Improving a Minibinder Against a PRC-Barrel Domain-Containing Protein

The target is a PRC-barrel domain-containing protein from Acetobacteraceae.

Target sequence: MTLPVLAQQPPDPAAFVGREAFASDGARIGLIRRVVTNRDGVPMGLLIEMEDGAVLVPFQQVSNRQGRVILPLTRDEAEALPRLPARN

Starting binder sequence: NEEEEEEEALILLLEEYAKSPSARELFIRKLREKNPQFARSNPGFADEFFDEYTKEMMESVEEEMEAQ

A model of the two together, with the target as the first chain:
Amino acid sequence: MTLPVLAQQPPDPAAFVGREAFASDGARIGLIRRVVTNRDGVPMGLLIEMEDGAVLVPFQQVSNRQGRVILPLTRDEAEALPRLPARN
Amino acid sequence: NEEEEEEEALILLLEEYAKSPSARELFIRKLREKNPQFARSNPGFADEFFDEYTKEMMESVEEEMEAQ
């Protein structure tokens, strides 16, 4: 089954690493640490450093508006997702 | 080896993500909101997409680990 969202967004994944990600409610989430791709190099998710560790957010659900990476979830929603522990 | 440790941690995160009811529910809700007519015509599509989505990422990271 062809996924309806993936075919619409072939941006360069490297352009996202190191940028700030923001929640839909305007809160800062964190720096984008890594773009997770599939075997074909298609961006699938963003690994974002948050205060309590890194969270994975689906790439197909993000937008780039006015040079900002906007996540289609609130900060509270992002905090409810599973996380990697922070690196110390 | 820091790269291998990061890849292993990412696999564990992806496994936890794939099993998380909260991650699945959030993903499905957002995907259905973005594609409302398709969701009505294809009631199981978002669950299938979530499964393929997590599977594809895990396979990619696992392949990178094995290539090292």

Every structure here, and every gain, loss or lack of change in binding, is a computed estimate rather than a measurement.

1. The first mutant carries S22→A and K30→G in binder helix 2, and predicted binding is stronger. Alanine gives up a hydrogen bond to the target's A80 backbone. Glycine gives up a salt bridge to target E77, contact with L73 and a hydrogen bond to the P72 backbone. Binder R29 now takes over the bond to P72, and binder S60 gains one to the backbone of target N38. Smaller side chains may let the binder settle better, though neither mutation can be credited alone. Both enter the parent sequence, the best design so far.

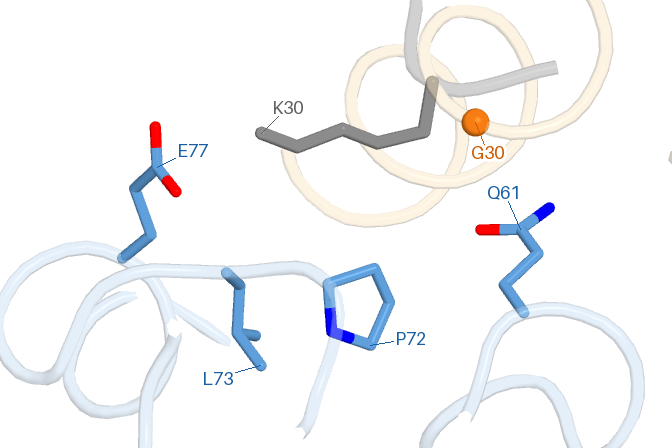
Binder mutation K30→G, with the old side chain in gray, the new residue in orange, and target Q61, P72, L73 and E77 in blue. Dashes in these pictures mark polar contacts in a single prediction; the text goes by what most predictions agree on, which may be fewer bonds.

2. With E16→R in helix 1 and E56→R in helix 4, predicted binding is about the same. Binder R16 stays against target P82 and adds a hydrogen bond to the R83 backbone, while binder R56 stays against target M44 but loses the hydrogen bond to N38. Gain and loss may cancel, and neither mutation is kept.

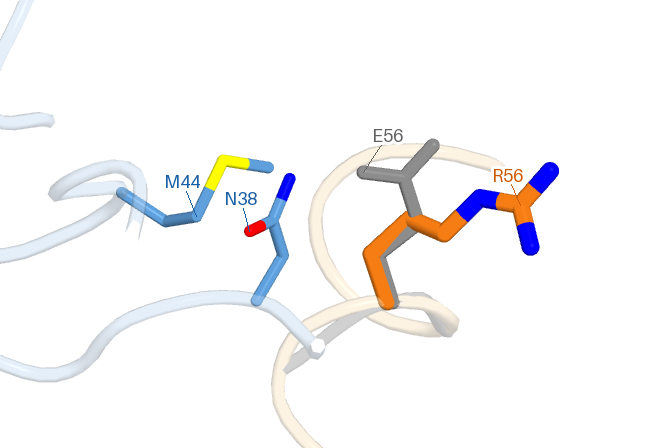
E56→R beside target N38 and M44.

3. Pairing L14→I in helix 1 with E64→D in helix 4 is computed to be neutral. Either side chain at position 14 only grazes target L56. The shorter aspartate loses the salt bridge to target R34, which suggests that this bridge contributes little. The parent sequence stands.

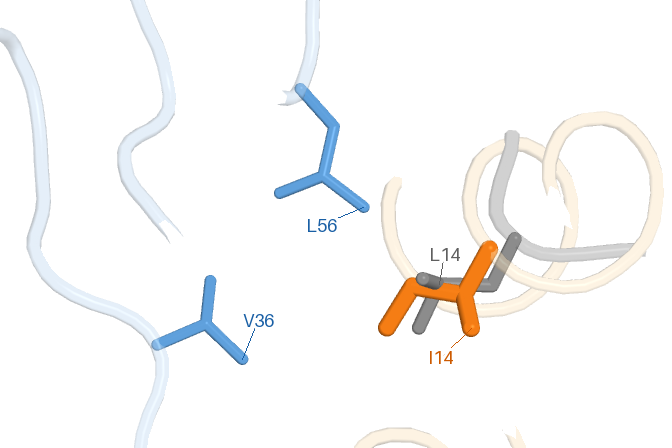
L14→I with target V36 and L56.

4. The helix 1 mutations E6→I and E16→D leave predicted binding essentially unchanged. Isoleucine replaces a salt bridge to target R33 with packing against the same arginine, and aspartate still meets target P82. A charge at binder position 6 therefore seems optional. Neither mutation is carried forward.

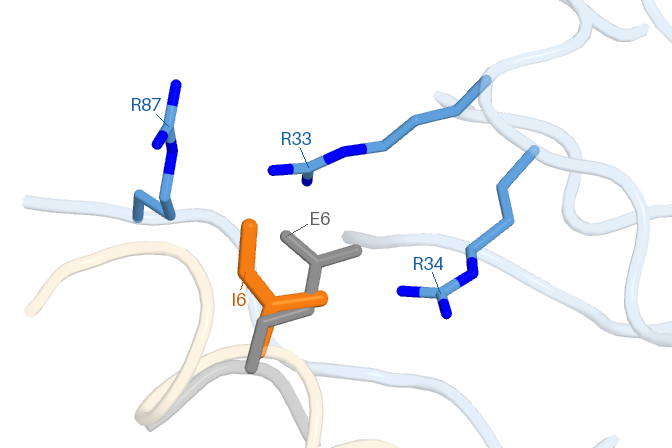
E6→I near target R33, R34 and R87.

5. In helix 2, L26→Q with F27→K is predicted to destabilize the complex severely. In the parent sequence, L26 lies against target L73, E77 and L81, while F27 rests on target P58 and hydrogen-bonds through its backbone to Q61. The mutant cannot be placed reliably on the target. Polar side chains probably suit this largely nonpolar patch poorly, though the two effects cannot be separated. The mutant is discarded.

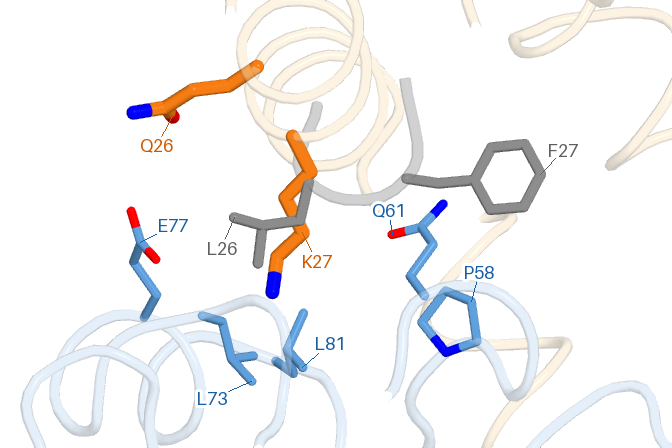
L26→Q and F27→K laid onto the parent's pose, with target P58, Q61, L73, E77 and L81.

6. On its own, E59→D in helix 4 has no appreciable effect on predicted binding. The glutamate only brushes target R39, and the aspartate has no lasting contact, so there appears to be little to lose. The binder keeps E59.

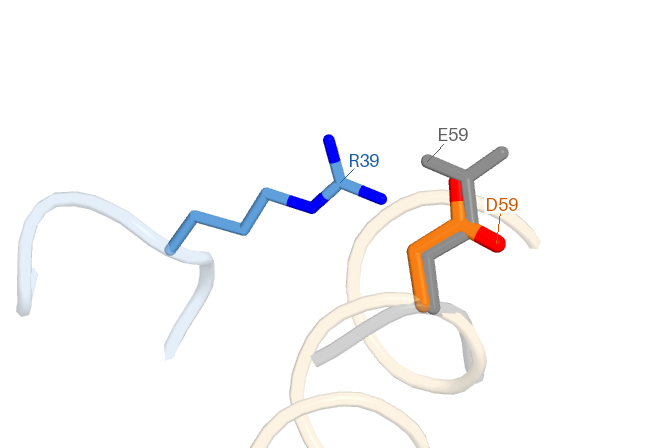
E59→D next to target R39.

7. Combining E7→L in helix 1 with S60→G in helix 4 is computed to be favorable. Leucine forfeits a salt bridge to target R34, and glycine forfeits hydrogen bonds to the backbone of target T37 and N38. However, binder E3 now pairs with R34, and binder L26 trades contact with target E77 for P58 and P72. The benefit may come from this resettling, since the mutated positions themselves lose contacts. Both mutations join the parent sequence.

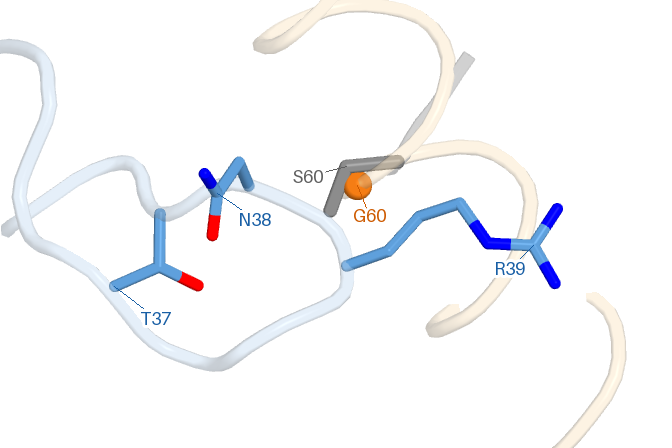
S60→G alongside target T37, N38 and R39.

8. Predicted binding is far weaker with M57→H and E64→D in helix 4. Binder M57 normally nestles among target V36, M44 and L56, and binder E64 pairs with target R34; the mutant has no dependable binding geometry. Because E64→D is tolerated in mutant 3, the likelier cause is a rigid, polar histidine in a hydrophobic site, although that mutation is not tested alone. Neither is kept.

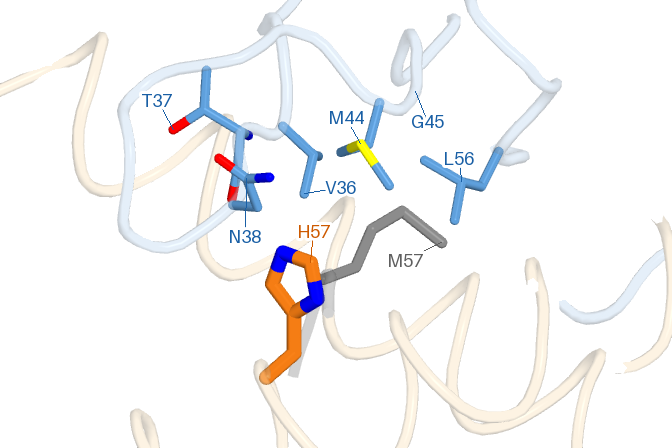
M57→H laid onto the parent's pose, among target residues including V36, M44 and L56.

9. The loop mutation S20→H, together with R29→K in helix 2, is predicted neither to stabilize nor to destabilize the complex. Histidine touches target P82 as serine does. Lysine preserves the salt bridge to target E77 but drops the hydrogen bond to the P72 backbone, so a positive charge may suffice here. The parent sequence is retained.

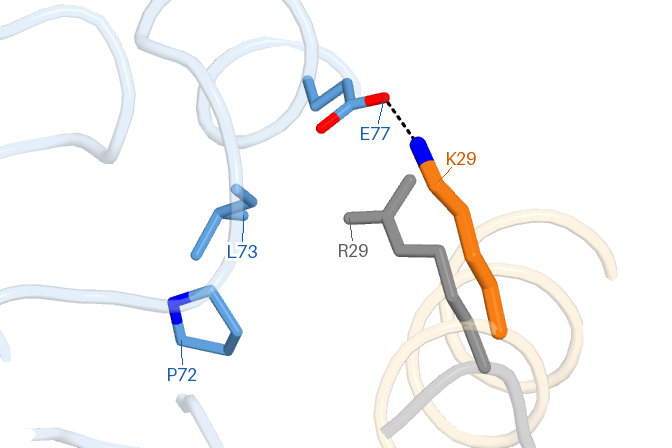
R29→K with target P72, L73 and E77.

10. Made in the current parent sequence, E59→D is again computed to be neutral. This time both acids lie against target R39. Side-chain length seems unimportant at this position, and the binder again keeps E59.

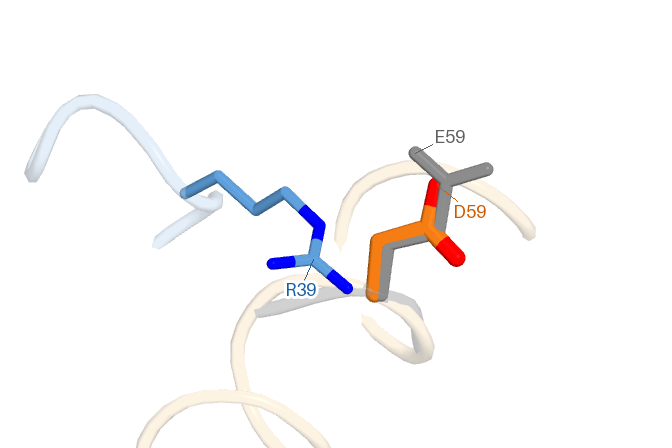
E59→D and target R39.

11. Y17→V in helix 1 and N35→D in a loop make little difference to predicted binding. Position 17 exchanges contact with target L56 for P82, and position 35 lets go of target P4. Binder Y53 also loses its hydrogen bond to the target's M44 backbone. These interactions appear dispensable or offset by the new contact. The mutant is not adopted.

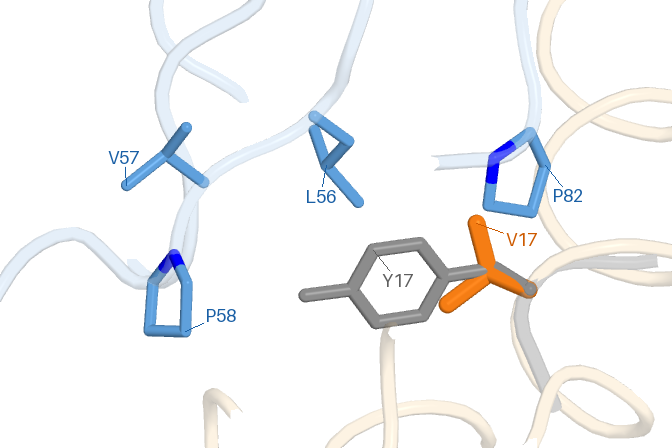
Y17→V near target L56, V57, P58 and P82.

12. L10→W in helix 1 with N35→M in the loop is computed to be highly unfavorable. In the parent sequence, L10 contacts target L47 and N35 contacts target P4, but no trustworthy arrangement emerges for the mutant. Position 35 accepts a different substitution in mutant 11, so crowding by the bulky tryptophan is the more plausible explanation, though methionine may contribute. Both mutations are dropped.

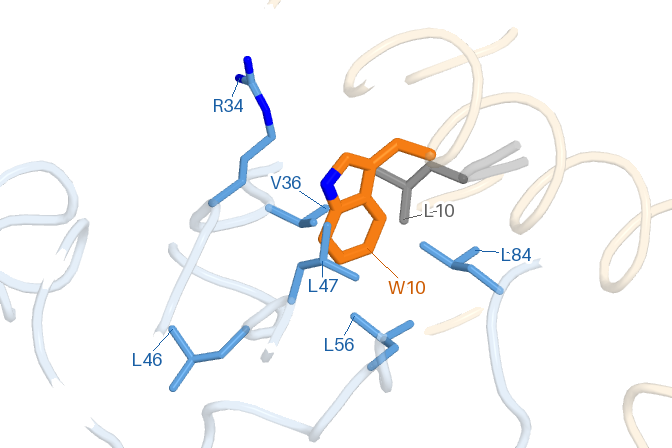
L10→W among target R34, V36, L46, L47, L56 and L84.

13. Predicted binding holds steady with L7→Q in helix 1 and E63→Y in helix 4. Glutamine, like leucine, only skims target R34, and tyrosine lies along target R39 as glutamate does. This suggests that the gain in mutant 7 does not require a hydrophobic residue at position 7. The parent sequence is unchanged.

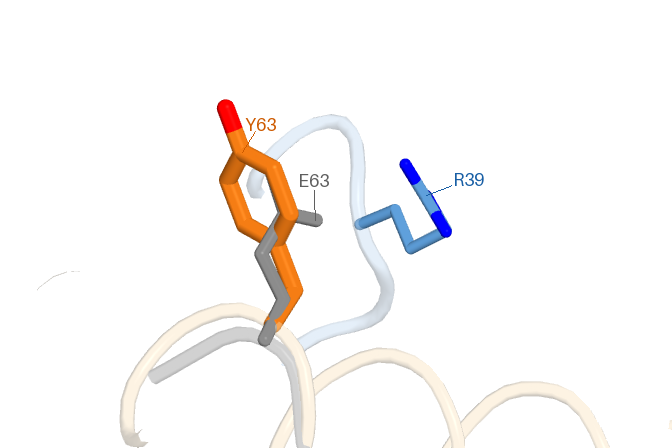
E63→Y beside target R39.

14. With L13→I in helix 1 and F27→Y in helix 2, predicted binding is weaker. Position 13 still meets target P82, R83 and L84, and position 27 keeps its contact with target P58 and its backbone hydrogen bond to Q61. Binder F49 loses touch with target L3, but that also happens without penalty in mutant 10. The contacts thus do not explain the decline, and the mutant is set aside.

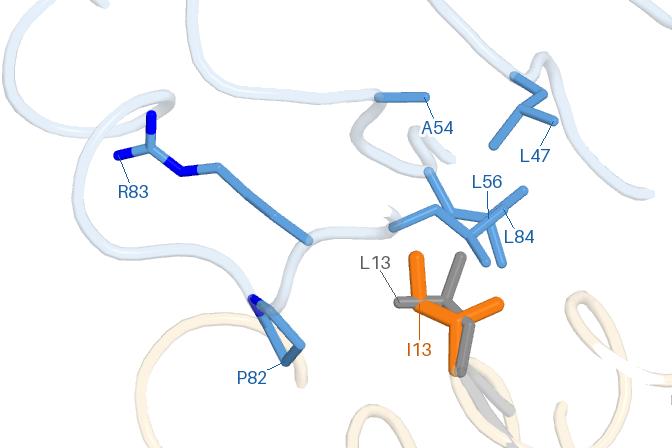
L13→I with target residues including P82, R83 and L84.

15. E16→D in helix 1 plus E56→M in helix 4 is computed to be neutral. Aspartate sits somewhat more closely against target P82, while methionine keeps contact with target M44 and loses the hydrogen bond to N38. As in mutant 2, that bond appears expendable. Neither mutation is retained.

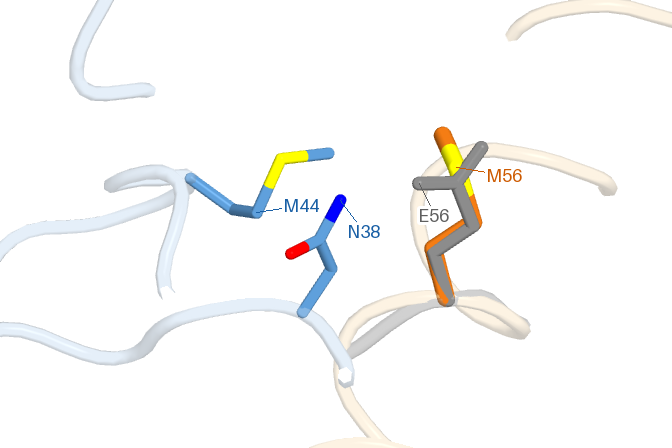
E56→M near target N38 and M44.

16. The single mutation Y53→W in helix 4 is predicted to stabilize the complex. Tryptophan preserves tyrosine's hydrogen bond to the target's M44 backbone and its contacts with M44 and P58, then extends to L56 and V57. Binder L14 also closes onto target L56, and binder Y17 gains contact with target L81 and a hydrogen bond to the P82 backbone. The larger ring probably covers this hydrophobic surface more fully while still offering a hydrogen-bond donor. W53 enters the parent sequence.

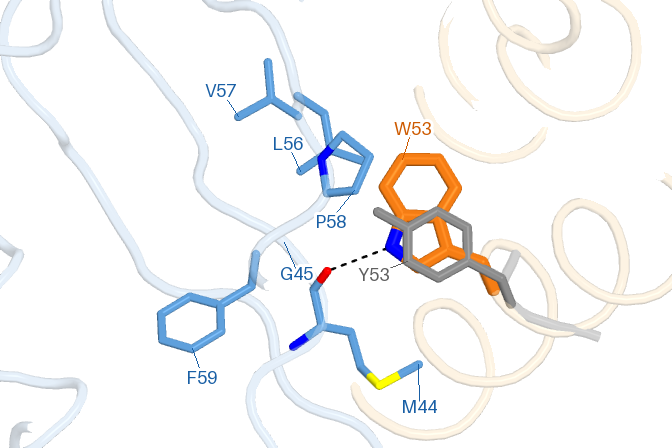
Y53→W against target M44, G45, L56, V57, P58 and F59.

17. L10→F and L13→V, both in helix 1, make predicted binding much weaker. Binder L10 reaches target R34, V36 and L47, whereas phenylalanine retains only V36. Valine keeps target R83 and L84 but loses P82. Binder E3 and E6 also lose their salt bridges to target R34, and binder L14 parts from target L56. Enlarging one side chain while shortening another a turn away may unseat the helix. Both leucines stay.

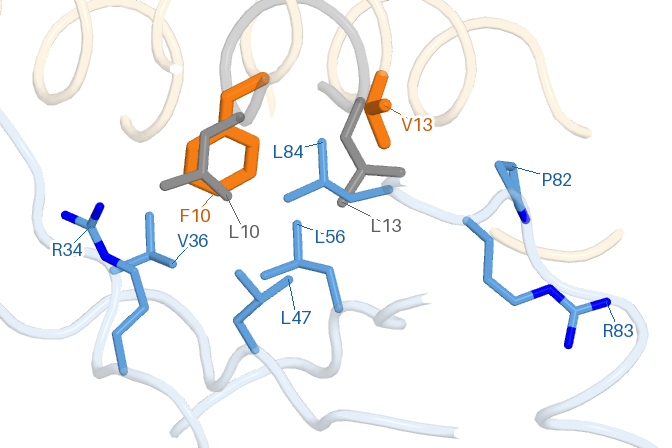
L10→F and L13→V with target R34, V36, L47, L56, P82, R83 and L84.

18. Y17→V alone leaves predicted binding about level. The tyrosine hydrogen-bonds to the backbone of target L56 and P82 and lies against L56, L81 and P82, whereas valine simply touches P82. The contacts do not explain why so large a loss is tolerated, a reminder that a well-connected residue need not be essential. The binder keeps Y17.

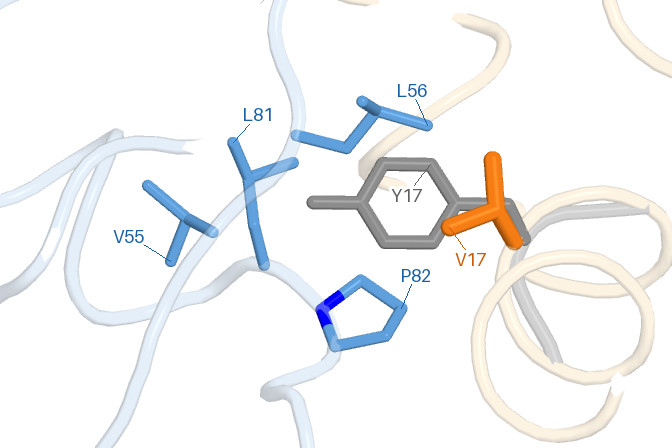
Y17→V beside target V55, L56, L81 and P82.

19. Y17→V combined with E63→A in helix 4 is likewise computed to be neutral. Valine again retains only target P82, and alanine gives up the salt bridge and close packing with target R39. That bridge probably adds little, as is common for charge pairs exposed to water. Neither mutation is kept.

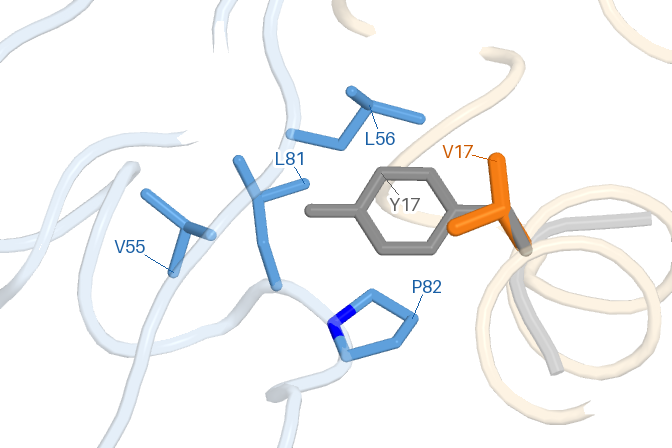
Y17→V in the double mutant, with target V55, L56, L81 and P82.

The best design overall is mutant 16, which carries E7→L, S22→A, K30→G, Y53→W and S60→G. Its predicted binding is far stronger than that of the starting design, and its interface is modelled with confidence.

Final binder sequence: NEEEEELEALILLLEEYAKSPAARELFIRGLREKNPQFARSNPGFADEFFDEWTKEMMEGVEEEMEAQ

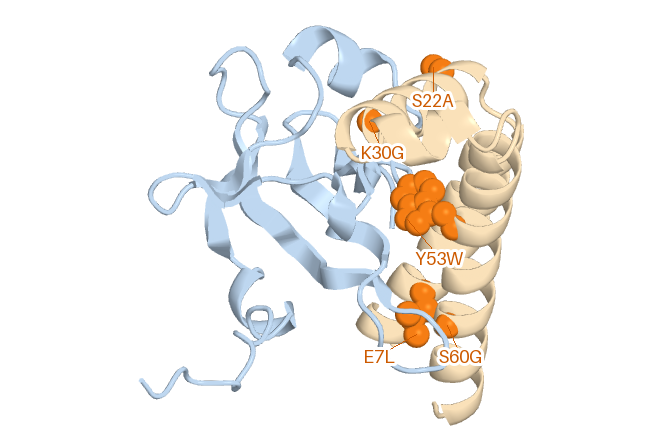
The whole final complex, with the target in pale blue, the binder in pale orange, and side chains that differ from the start as orange spheres.

Against this target, the predictions favor a closely fitted hydrophobic face. The clearest preference is for tryptophan at binder position 53, spanning target M44, L56, V57 and P58. Evidence from paired mutations also favors keeping a flexible, nonpolar methionine at 57 against target V36, M44 and L56, leucine at 10 against target V36 and L47, and leucine at 13 against the target's P82–L84 loop. In helix 2, it favors leucine at 26 beside target L81 and phenylalanine at 27 on target P58.

Around that core, the predictions favor small residues at binder positions 22, 30 and 60, though each is tested only with another mutation. Binder acids near target R33 and R34 and a basic residue near target E77 complement the surface, but several individual salt bridges can go without predicted cost, and binder positions 16, 17, 56, 59 and 63 tolerate the substitutions tried. The changes to avoid are those found in mutants with weaker predicted binding: polar or charged side chains at 26, 27 and 57, aromatic bulk at 10, and β-branched residues at 13.